Biochemist: Which surface does this nanobody cover on its target, the EthD family reductase from Rhodococcus?

The target sequence is MYRLVAAYNHPEDPEKFLEHYRNVHSKLALKQQGIRNYEWGVCSTPDGSTPPHFLVAVCDWDSKEAMLADMASPEGQQGAADLENFAQAGVSFDFYEITKDI

The starting nanobody is EVQLVESGGGVVQPGRSLRLSCAASGFRLKYYNMHWVRQAPGKGLEWIGNILAYNIIKYNPSLKSLVTISRDDSTNTLYLQMNSLRAEDTAIYYCARQDYDPETGEPSVYWGKGTLVTVSS

Co-folded model of the target and the binder:
């Protein structure tokens, strides 16, 4: 199982970011045919301080090869290009093979 | 308006290195599947390699030891580094953006103007 974690920086307009993410971007991401799990959440902290990132999204594929096939597809390109529409404050990406200890 | 403008071509001696540039405007390179392709005189198109979003790069296996593809997001410029040039590397070199019709999903390619590389003594 291969995972992408996308961590979005705090936008100038959080409500506008969430409106676009919820109504547009998340639906574009789900068009990728290899995705097996997709989840996201608005970040918080245990003590109520400002977290390092605003929103984190997690995508899973069966393998690195399945992830690469989606990224090369029209659906993958459409999803990546949509980042211009809401992620102006920046986003970082981490890719890794999942090690399950439970 | 989408534009792709290659530069850096010219006449070079065998064994030398050359870096080609592809300046893009009207879109951000980092989110698109971008290709380098060449056409030698009297020959068909030969795929050199591509770079996708997330810095995923793939090369034509026959050219992999000769070339390096890179991208500078701050200048929105795609590069092709070519090393140990030979006469058979004489060609017009193109950068290209993978497109598709937003209504039908049908694939297409947006081609740059091309830049000529001549490897000659």
């Amino acid at each position: 199982m291969y995972r992408l974690v996308a961590a979005y920086n705090h936008p100038e307009d959080p409500e506008k970011f969430l409106e676009h993410y919820r109504n547009v971007h998340s639906k574009l991401a789900l068009k990728q045919q290899g995705i097996r799990n997709y989840e996201w959440g608005v970040c918080s902290t245990p003590d109520g301080s400002t977290p390092p990132h605003f929103l984190v999204a997690v995508c899973d594929w069966d393998s690195k090869e399945a992830m690469l096939a989606d990224m090369a597809s029209p659906e993958g390109q459409q999803g990546a290009a949509d980042l211009e529409n809401f992620a102006q404050a920046g986003v970082s990406f981490d890719f890794y093979e999942i090690t399950k200890d439970i | 308006e989408v534009q792709l403008v290659e530069s850096g071509g010219g006449v070079v001696q065998p064994g030398r290195s050359l870096r080609l540039s592809c300046a893009a405007s009207g879109f951000r390179l980092k989110y698109y599947n971008m290709h380098w392709v060449r056409q030698a005189p009297g020959k068909g198109l030969e795929w050199i390699g591509n770079i996708l979003a997330y810095n995923i790069i793939k090369y034509n296996p026959s050219l992999k030891s000769l070339v390096t593809i890179s991208r500078d997001d701050s200048t929105n410029t795609l590069y092709l580094q070519m090393n140990s040039l030979r006469a058979e590397d004489t060609a017009i070199y193109y950068c290209a953006r993978q497109d598709y019709d937003p209504e039908t999903g049908e694939p297409s390619v947006y081609w740059g103007k091309g830049t000529l590389v001549t490897v000659s003594s």

Structural biologist: It covers a helical stretch and part of a neighbouring strand. The structures are computed, and every effect I describe reflects how a prediction model rates the interface, with nothing measured. Residues are numbered sequentially along each chain, without an antibody scheme. Each variant is compared with the parent, the best design up to that point.

Biochemist: Take the binder's Tyr100→Trp, in CDR3. The tyrosine rests against the target's Pro74 and Gln77.

Structural biologist: Predicted affinity is about the same, so the parent stays. Tryptophan keeps Pro74 but loses Gln77. Its broader ring may make up for the missing contact.

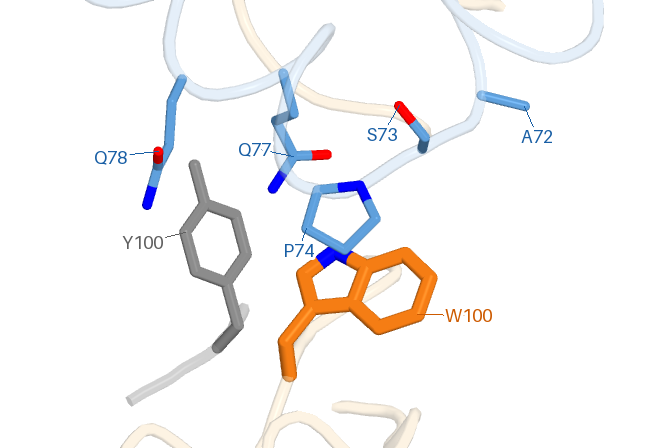
Tyr100→Trp, with the old side chain gray, the new one orange, and target residues including Pro74, Gln77 and Gln78 blue. Each close-up shows one of several predicted models, with close polar atoms joined by dashes; the text follows the consensus of the predictions, so the two can differ.

Biochemist: What about Tyr32→Ile in CDR1? That tyrosine also lies against the target's Gln77.

Structural biologist: Predicted affinity rises, and this variant becomes the parent. Isoleucine meets the target's Ala81 instead, while binder Tyr31 trades Ala81 for Phe93. Binder Asn33 and Gln98 lose their backbone hydrogen bonds with Gln77, but Asn33 now packs against it and makes a new hydrogen bond. The smaller side chain probably lets the loop settle differently along the helix.

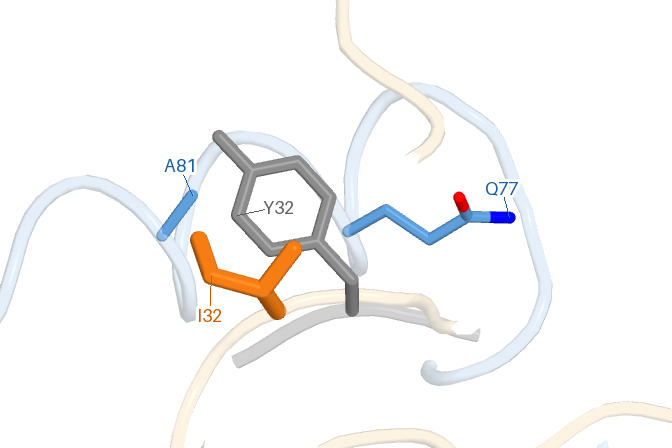
Tyr32→Ile beside the target's Gln77 and Ala81.

Biochemist: In CDR3, Gln98 only grazes the target's Gln77. What does Gln98→Val do?

Structural biologist: It leaves predicted affinity essentially level, and the glutamine stays. Valine has no consistent contact with the target, though binder Asp101 gains a backbone hydrogen bond with target Gln78. The glutamine's own contact seems to be worth little.

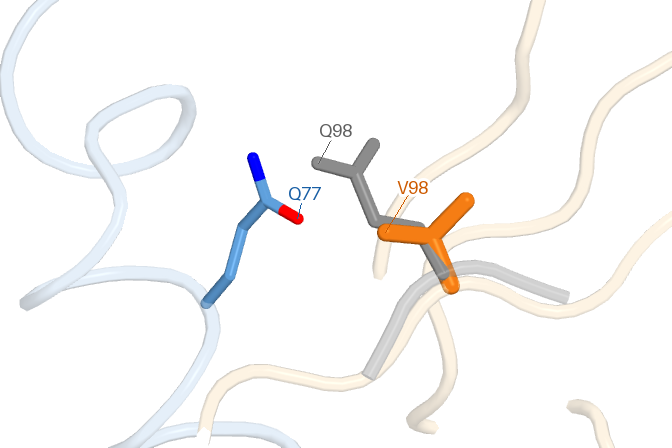
Gln98→Val with the target's Gln77.

Biochemist: In this parent, binder Tyr100 lies across the target's Pro74, Gln77 and Gln78. How does Tyr100→Lys fare?

Structural biologist: Predicted affinity falls sharply, and the nanobody can no longer be placed reliably on the target. A flexible, charged chain is probably a poor substitute for a flat ring against proline and two neutral amides.

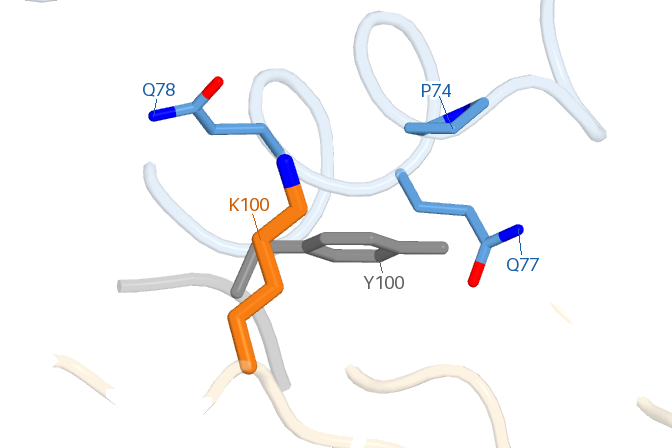
Tyr100→Lys with Pro74, Gln77 and Gln78 of the target.

Biochemist: And Tyr31→Gly in CDR1, where the ring touches the target's Leu83, Glu84 and Phe93?

Structural biologist: There is a large fall in predicted affinity, with no dependable binding arrangement. Glycine removes a side chain that spans helix and strand, and it also makes a backbone more flexible. Either could contribute.

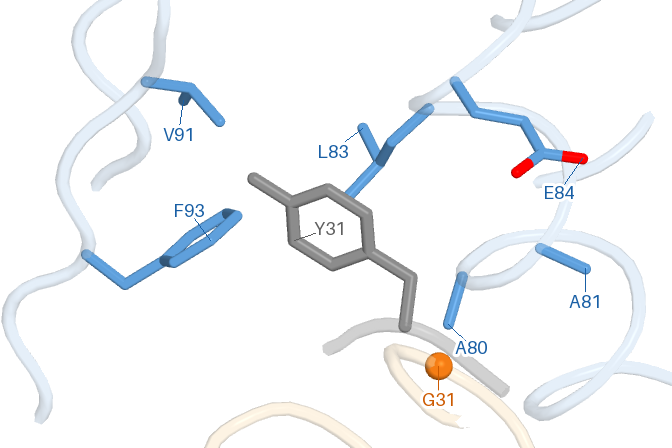
Tyr31→Gly among target residues including Leu83, Glu84 and Phe93.

Biochemist: Asn33 in CDR1 packs against the target's Gln77 and hydrogen-bonds to it. What happens with Asn33→Thr?

Structural biologist: Predicted affinity rises, so Thr33 joins Ile32 in the parent. Threonine keeps both interactions. Binder Tyr100 gains a hydrogen bond to Gln77, while binder Leu52 loses contact with that glutamine. The compact, branched threonine may position Gln77 so that two loops can bond to it at once.

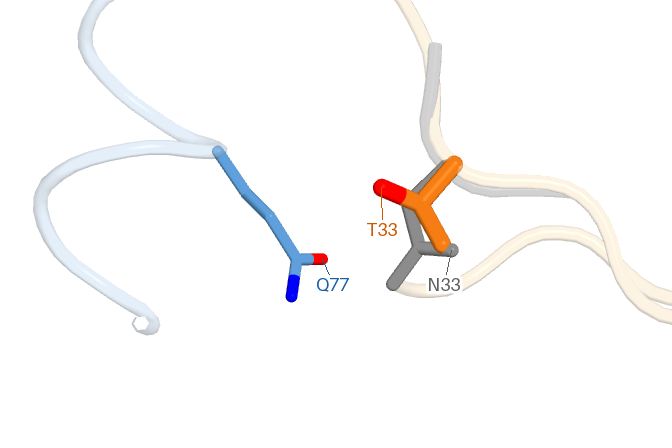
Asn33→Thr next to the target's Gln77.

Biochemist: Over in CDR2, Tyr54 sits against the target's Met71, Ala80, Phe93 and Phe95. What comes of Tyr54→Phe?

Structural biologist: A rise in predicted affinity, and the swap is carried forward. The ring keeps Met71, Phe93 and Phe95, giving up only Ala80. This patch is nonpolar, and burying a hydroxyl without a partner costs energy, which may explain why removing it helps.

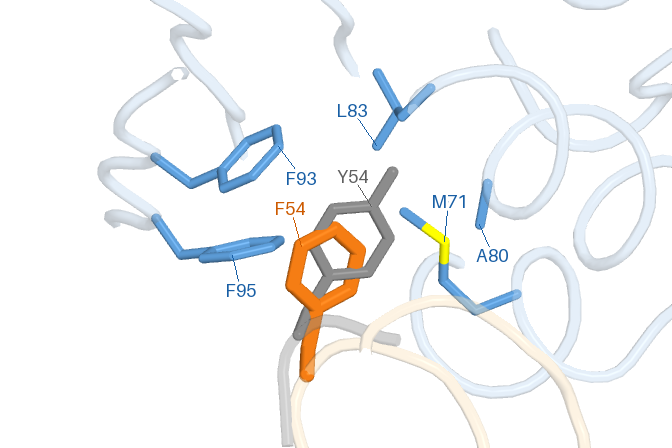
Tyr54→Phe with the target's Met71, Ala80, Leu83, Phe93 and Phe95.

Biochemist: Then consider Phe54→Val, replacing the ring that now touches the target's Met71, Phe93 and Phe95.

Structural biologist: Predicted affinity falls steeply. Valine reaches both phenylalanines but misses Met71, and binder Tyr31 loses Phe93. A new backbone hydrogen bond between binder Arg28 and target Glu84 does not compensate. Valine is hydrophobic but probably too short to fill the site.

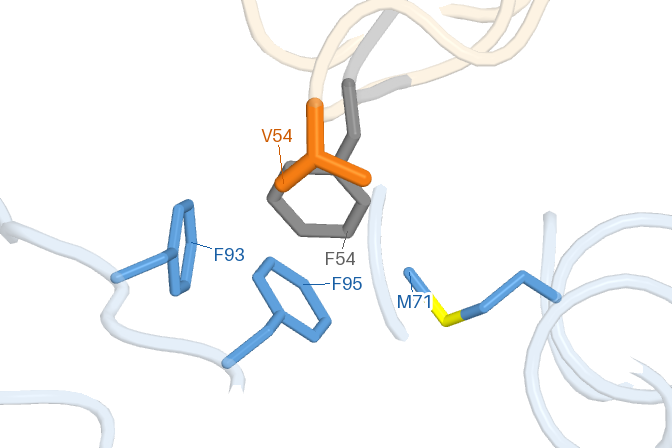
Phe54→Val facing the target's Met71, Phe93 and Phe95.

Biochemist: Binder Tyr100 now covers the target's Pro74, Gln77 and Gln78 and hydrogen-bonds to Gln77. What about Tyr100→Leu?

Structural biologist: Predicted affinity falls far below the parent's. Leucine holds Pro74 and Gln78 but loses both interactions with Gln77, although binder Leu52 regains contact there. Since tryptophan was tolerated in the starting design without Gln77 packing, the missing flat ring may matter as well as the missing bond.

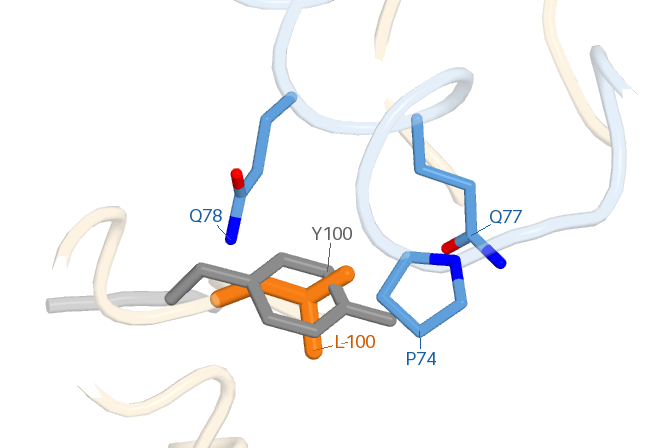
Tyr100→Leu alongside the target's Pro74, Gln77 and Gln78.

Biochemist: How does Phe54→Leu do, where the binder's ring meets the target's Met71, Phe93 and Phe95?

Structural biologist: Here too predicted affinity falls a long way. Like valine, leucine touches the two phenylalanines and loses Met71. Spanning all three seems to take the length and flat face of an aromatic ring.

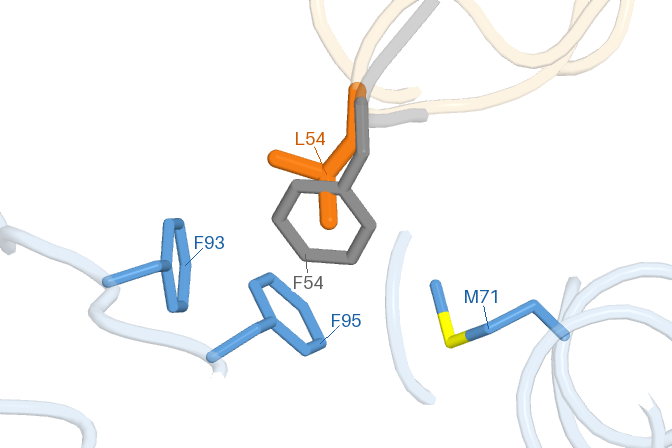
Phe54→Leu with Met71, Phe93 and Phe95 of the target.

Biochemist: And Phe54→Thr, against those same three target residues?

Structural biologist: The fall in predicted affinity is severe, and the model settles on no convincing placement. Threonine is about as short as valine and brings a hydroxyl to a greasy surface, so both size and polarity probably count against it.

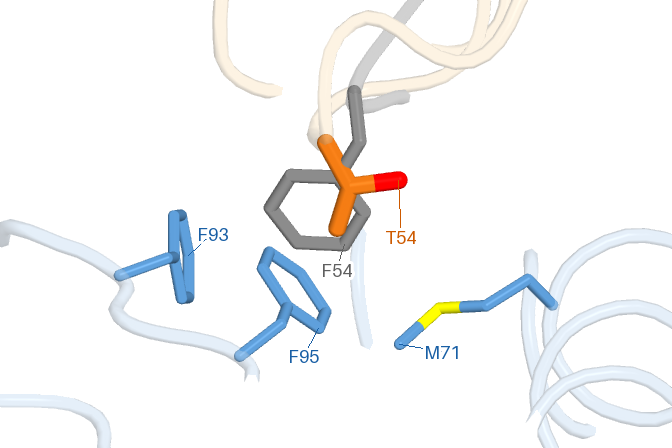
Phe54→Thr and the target's Met71, Phe93 and Phe95.

Biochemist: Binder Gln98 still just brushes the target's Gln77. What does Gln98→Arg give?

Structural biologist: Predicted affinity falls. Arginine makes the same marginal contact, but binder Tyr100 loses its hydrogen bond to Gln77. The effect may therefore be indirect, with the longer, charged side chain disturbing a neighbour's geometry.

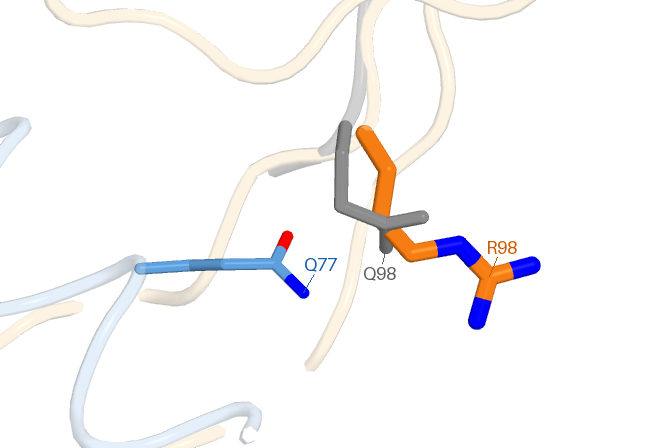
Gln98→Arg near the target's Gln77.

Biochemist: What about Tyr31→Arg? The binder's tyrosine lies against the target's Leu83, Glu84 and Phe93.

Structural biologist: Predicted affinity falls heavily. Yet arginine keeps all three contacts and adds a salt bridge to Glu84, so the contacts alone don't explain it. Perhaps a ring suits Leu83 and Phe93 much better, and salt bridges exposed to water often contribute little.

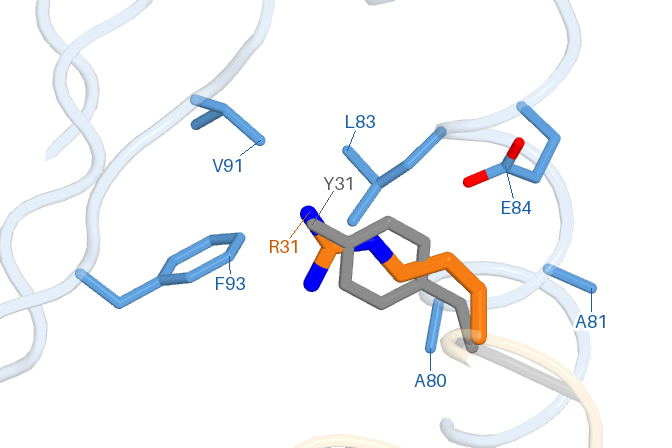
Tyr31→Arg with target residues including Leu83, Glu84 and Phe93.

Biochemist: Gly105 in CDR3 makes only glancing contact with the target's Gln78. How does Gly105→Asn compare?

Structural biologist: Predicted affinity hardly moves, and the parent keeps its glycine. Asparagine hydrogen-bonds to the target's Glu75 and Gln78, but at the rim of the interface such bonds may simply replace ones made with water.

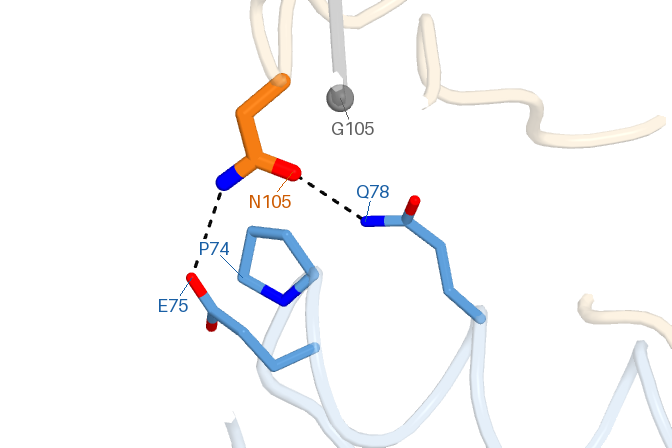
Gly105→Asn beside the target's Pro74, Glu75 and Gln78.

Biochemist: And Lys30→Arg in CDR1, where the lysine has no lasting contact with the target?

Structural biologist: There is no appreciable change in predicted affinity, so lysine stays. Arginine just reaches the target's Glu84. The charge is conserved, and so slight a contact probably adds little.

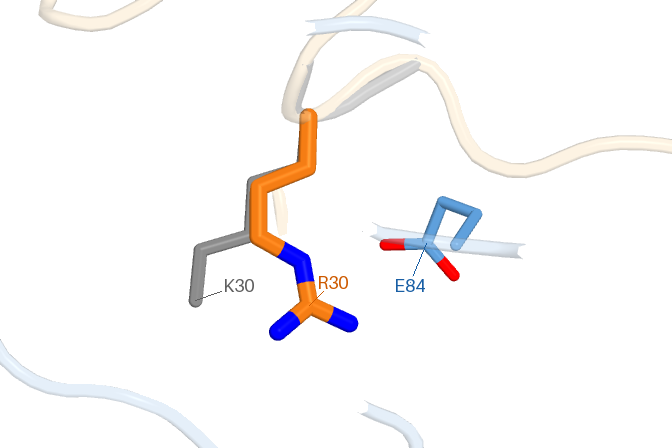
Lys30→Arg with the target's Glu84.

Biochemist: What happens with Gln98→Asn, shortening the binder side chain that skims the target's Gln77?

Structural biologist: Predicted affinity falls sharply. Asparagine still skims Gln77, but binder Tyr100 loses its hydrogen bond there, as with arginine. Valine was tolerated at position 98 in a parent that had no such bond to lose, which fits a supporting role for Gln98. The contacts don't show why asparagine costs more than arginine.

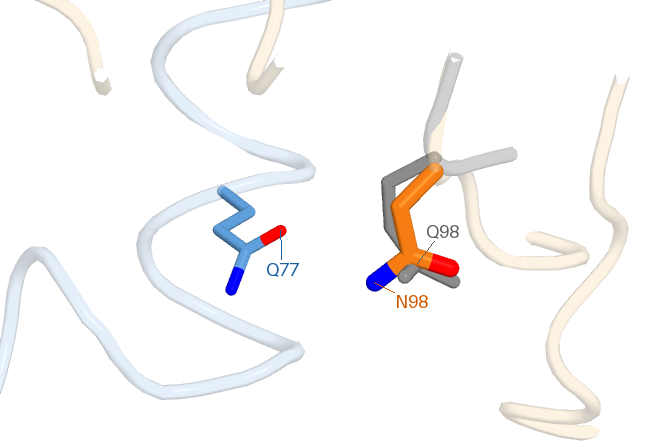
Gln98→Asn next to Gln77 of the target.

Biochemist: How about Tyr31→Asn, again replacing the binder's ring against the target's Leu83, Glu84 and Phe93?

Structural biologist: Predicted affinity falls, though less than with glycine or arginine. Asparagine loses all three contacts and rests on the target's Ala80 instead. Losing the ring is the likely common cost, but why this swap is milder is unclear.

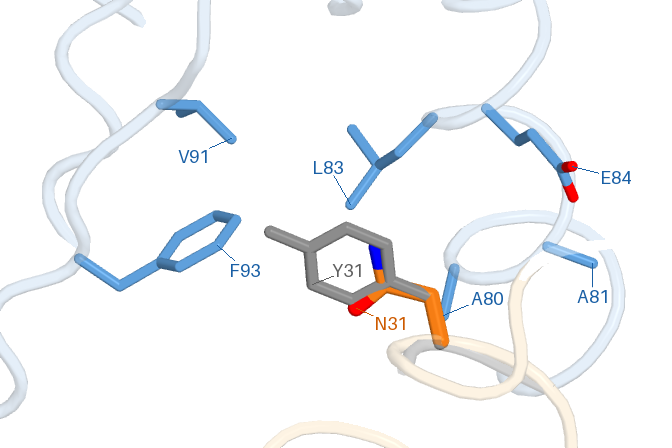
Tyr31→Asn among target residues including Ala80, Leu83, Glu84 and Phe93.

Biochemist: Take Tyr100→His. The binder's tyrosine touches the target's Pro74, Gln77 and Gln78, with that hydrogen bond to Gln77.

Structural biologist: Predicted affinity falls, less steeply than with leucine or lysine. Histidine keeps all three packing contacts but lacks the hydrogen bond. Its small aromatic ring probably preserves part of the fit without matching tyrosine's reach.

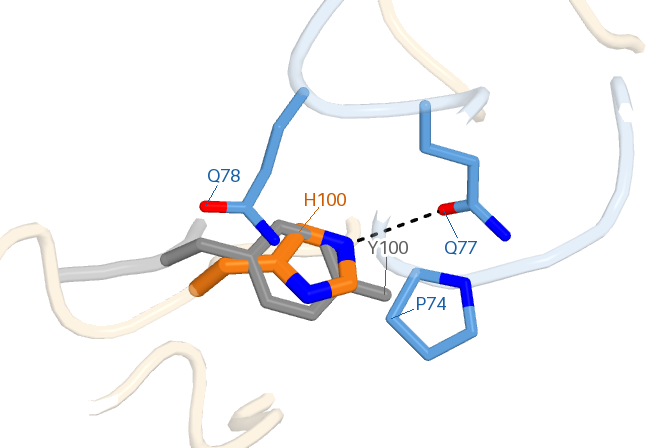
Tyr100→His against the target's Pro74, Gln77 and Gln78.

Biochemist: What does Phe54→Asp do, in place of the binder's ring on the target's Met71, Phe93 and Phe95?

Structural biologist: It brings a large fall in predicted affinity, and no trustworthy complex emerges. A short carboxylate would probably leave the site underfilled while paying heavily to shed its water against nonpolar side chains.

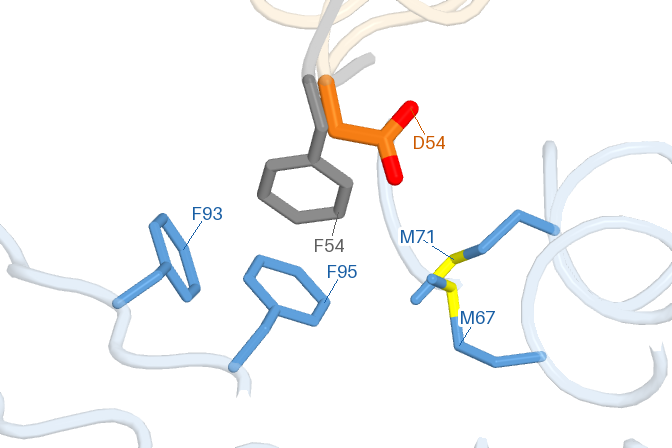
Phe54→Asp laid onto the parent's pose, with the target's Met67, Met71, Phe93 and Phe95.

Biochemist: Which design comes out best overall?

Structural biologist: The one carrying Tyr32→Ile, Asn33→Thr and Tyr54→Phe. Its predicted affinity is far above that of the starting nanobody, and its interface is modelled with confidence.

Its sequence is EVQLVESGGGVVQPGRSLRLSCAASGFRLKYITMHWVRQAPGKGLEWIGNILAFNIIKYNPSLKSLVTISRDDSTNTLYLQMNSLRAEDTAIYYCARQDYDPETGEPSVYWGKGTLVTVSS

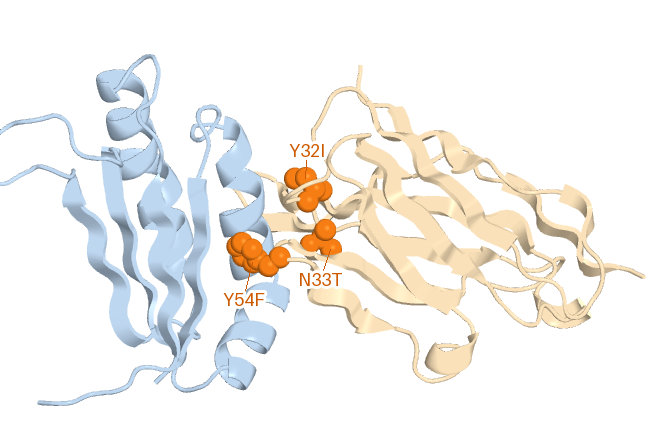
The whole final complex, with the target pale blue, the binder pale orange, and the side chains that differ from the start as orange spheres.

Biochemist: So what does this target want from a binder?

Structural biologist: The predictions favor an aromatic ring from each binder loop. Tyr31 lies on the target's Leu83, Glu84 and Phe93. Phe54 spans the target's Met71, Phe93 and Phe95, and does better without a hydroxyl. Tyr100 covers the target's Pro74, Gln77 and Gln78, and hydrogen-bonds to Gln77.

Between those rings they favor compact, branched binder residues: Ile32 against target Ala81, and Thr33 as a second hydrogen-bond partner for target Gln77. Binder Gln98 is best kept, apparently because it supports Tyr100. The binder's Arg28, Leu52 and Ile56 also touch the target, but no variant tests them.

The predictions argue against small, aliphatic or charged replacements for the three rings, even one that gains a salt bridge, and they show little return from extra polar contacts at binder positions 30 and 105. They favor keeping the nonpolar patch filled and the target's Gln77 bonded from both CDR1 and CDR3.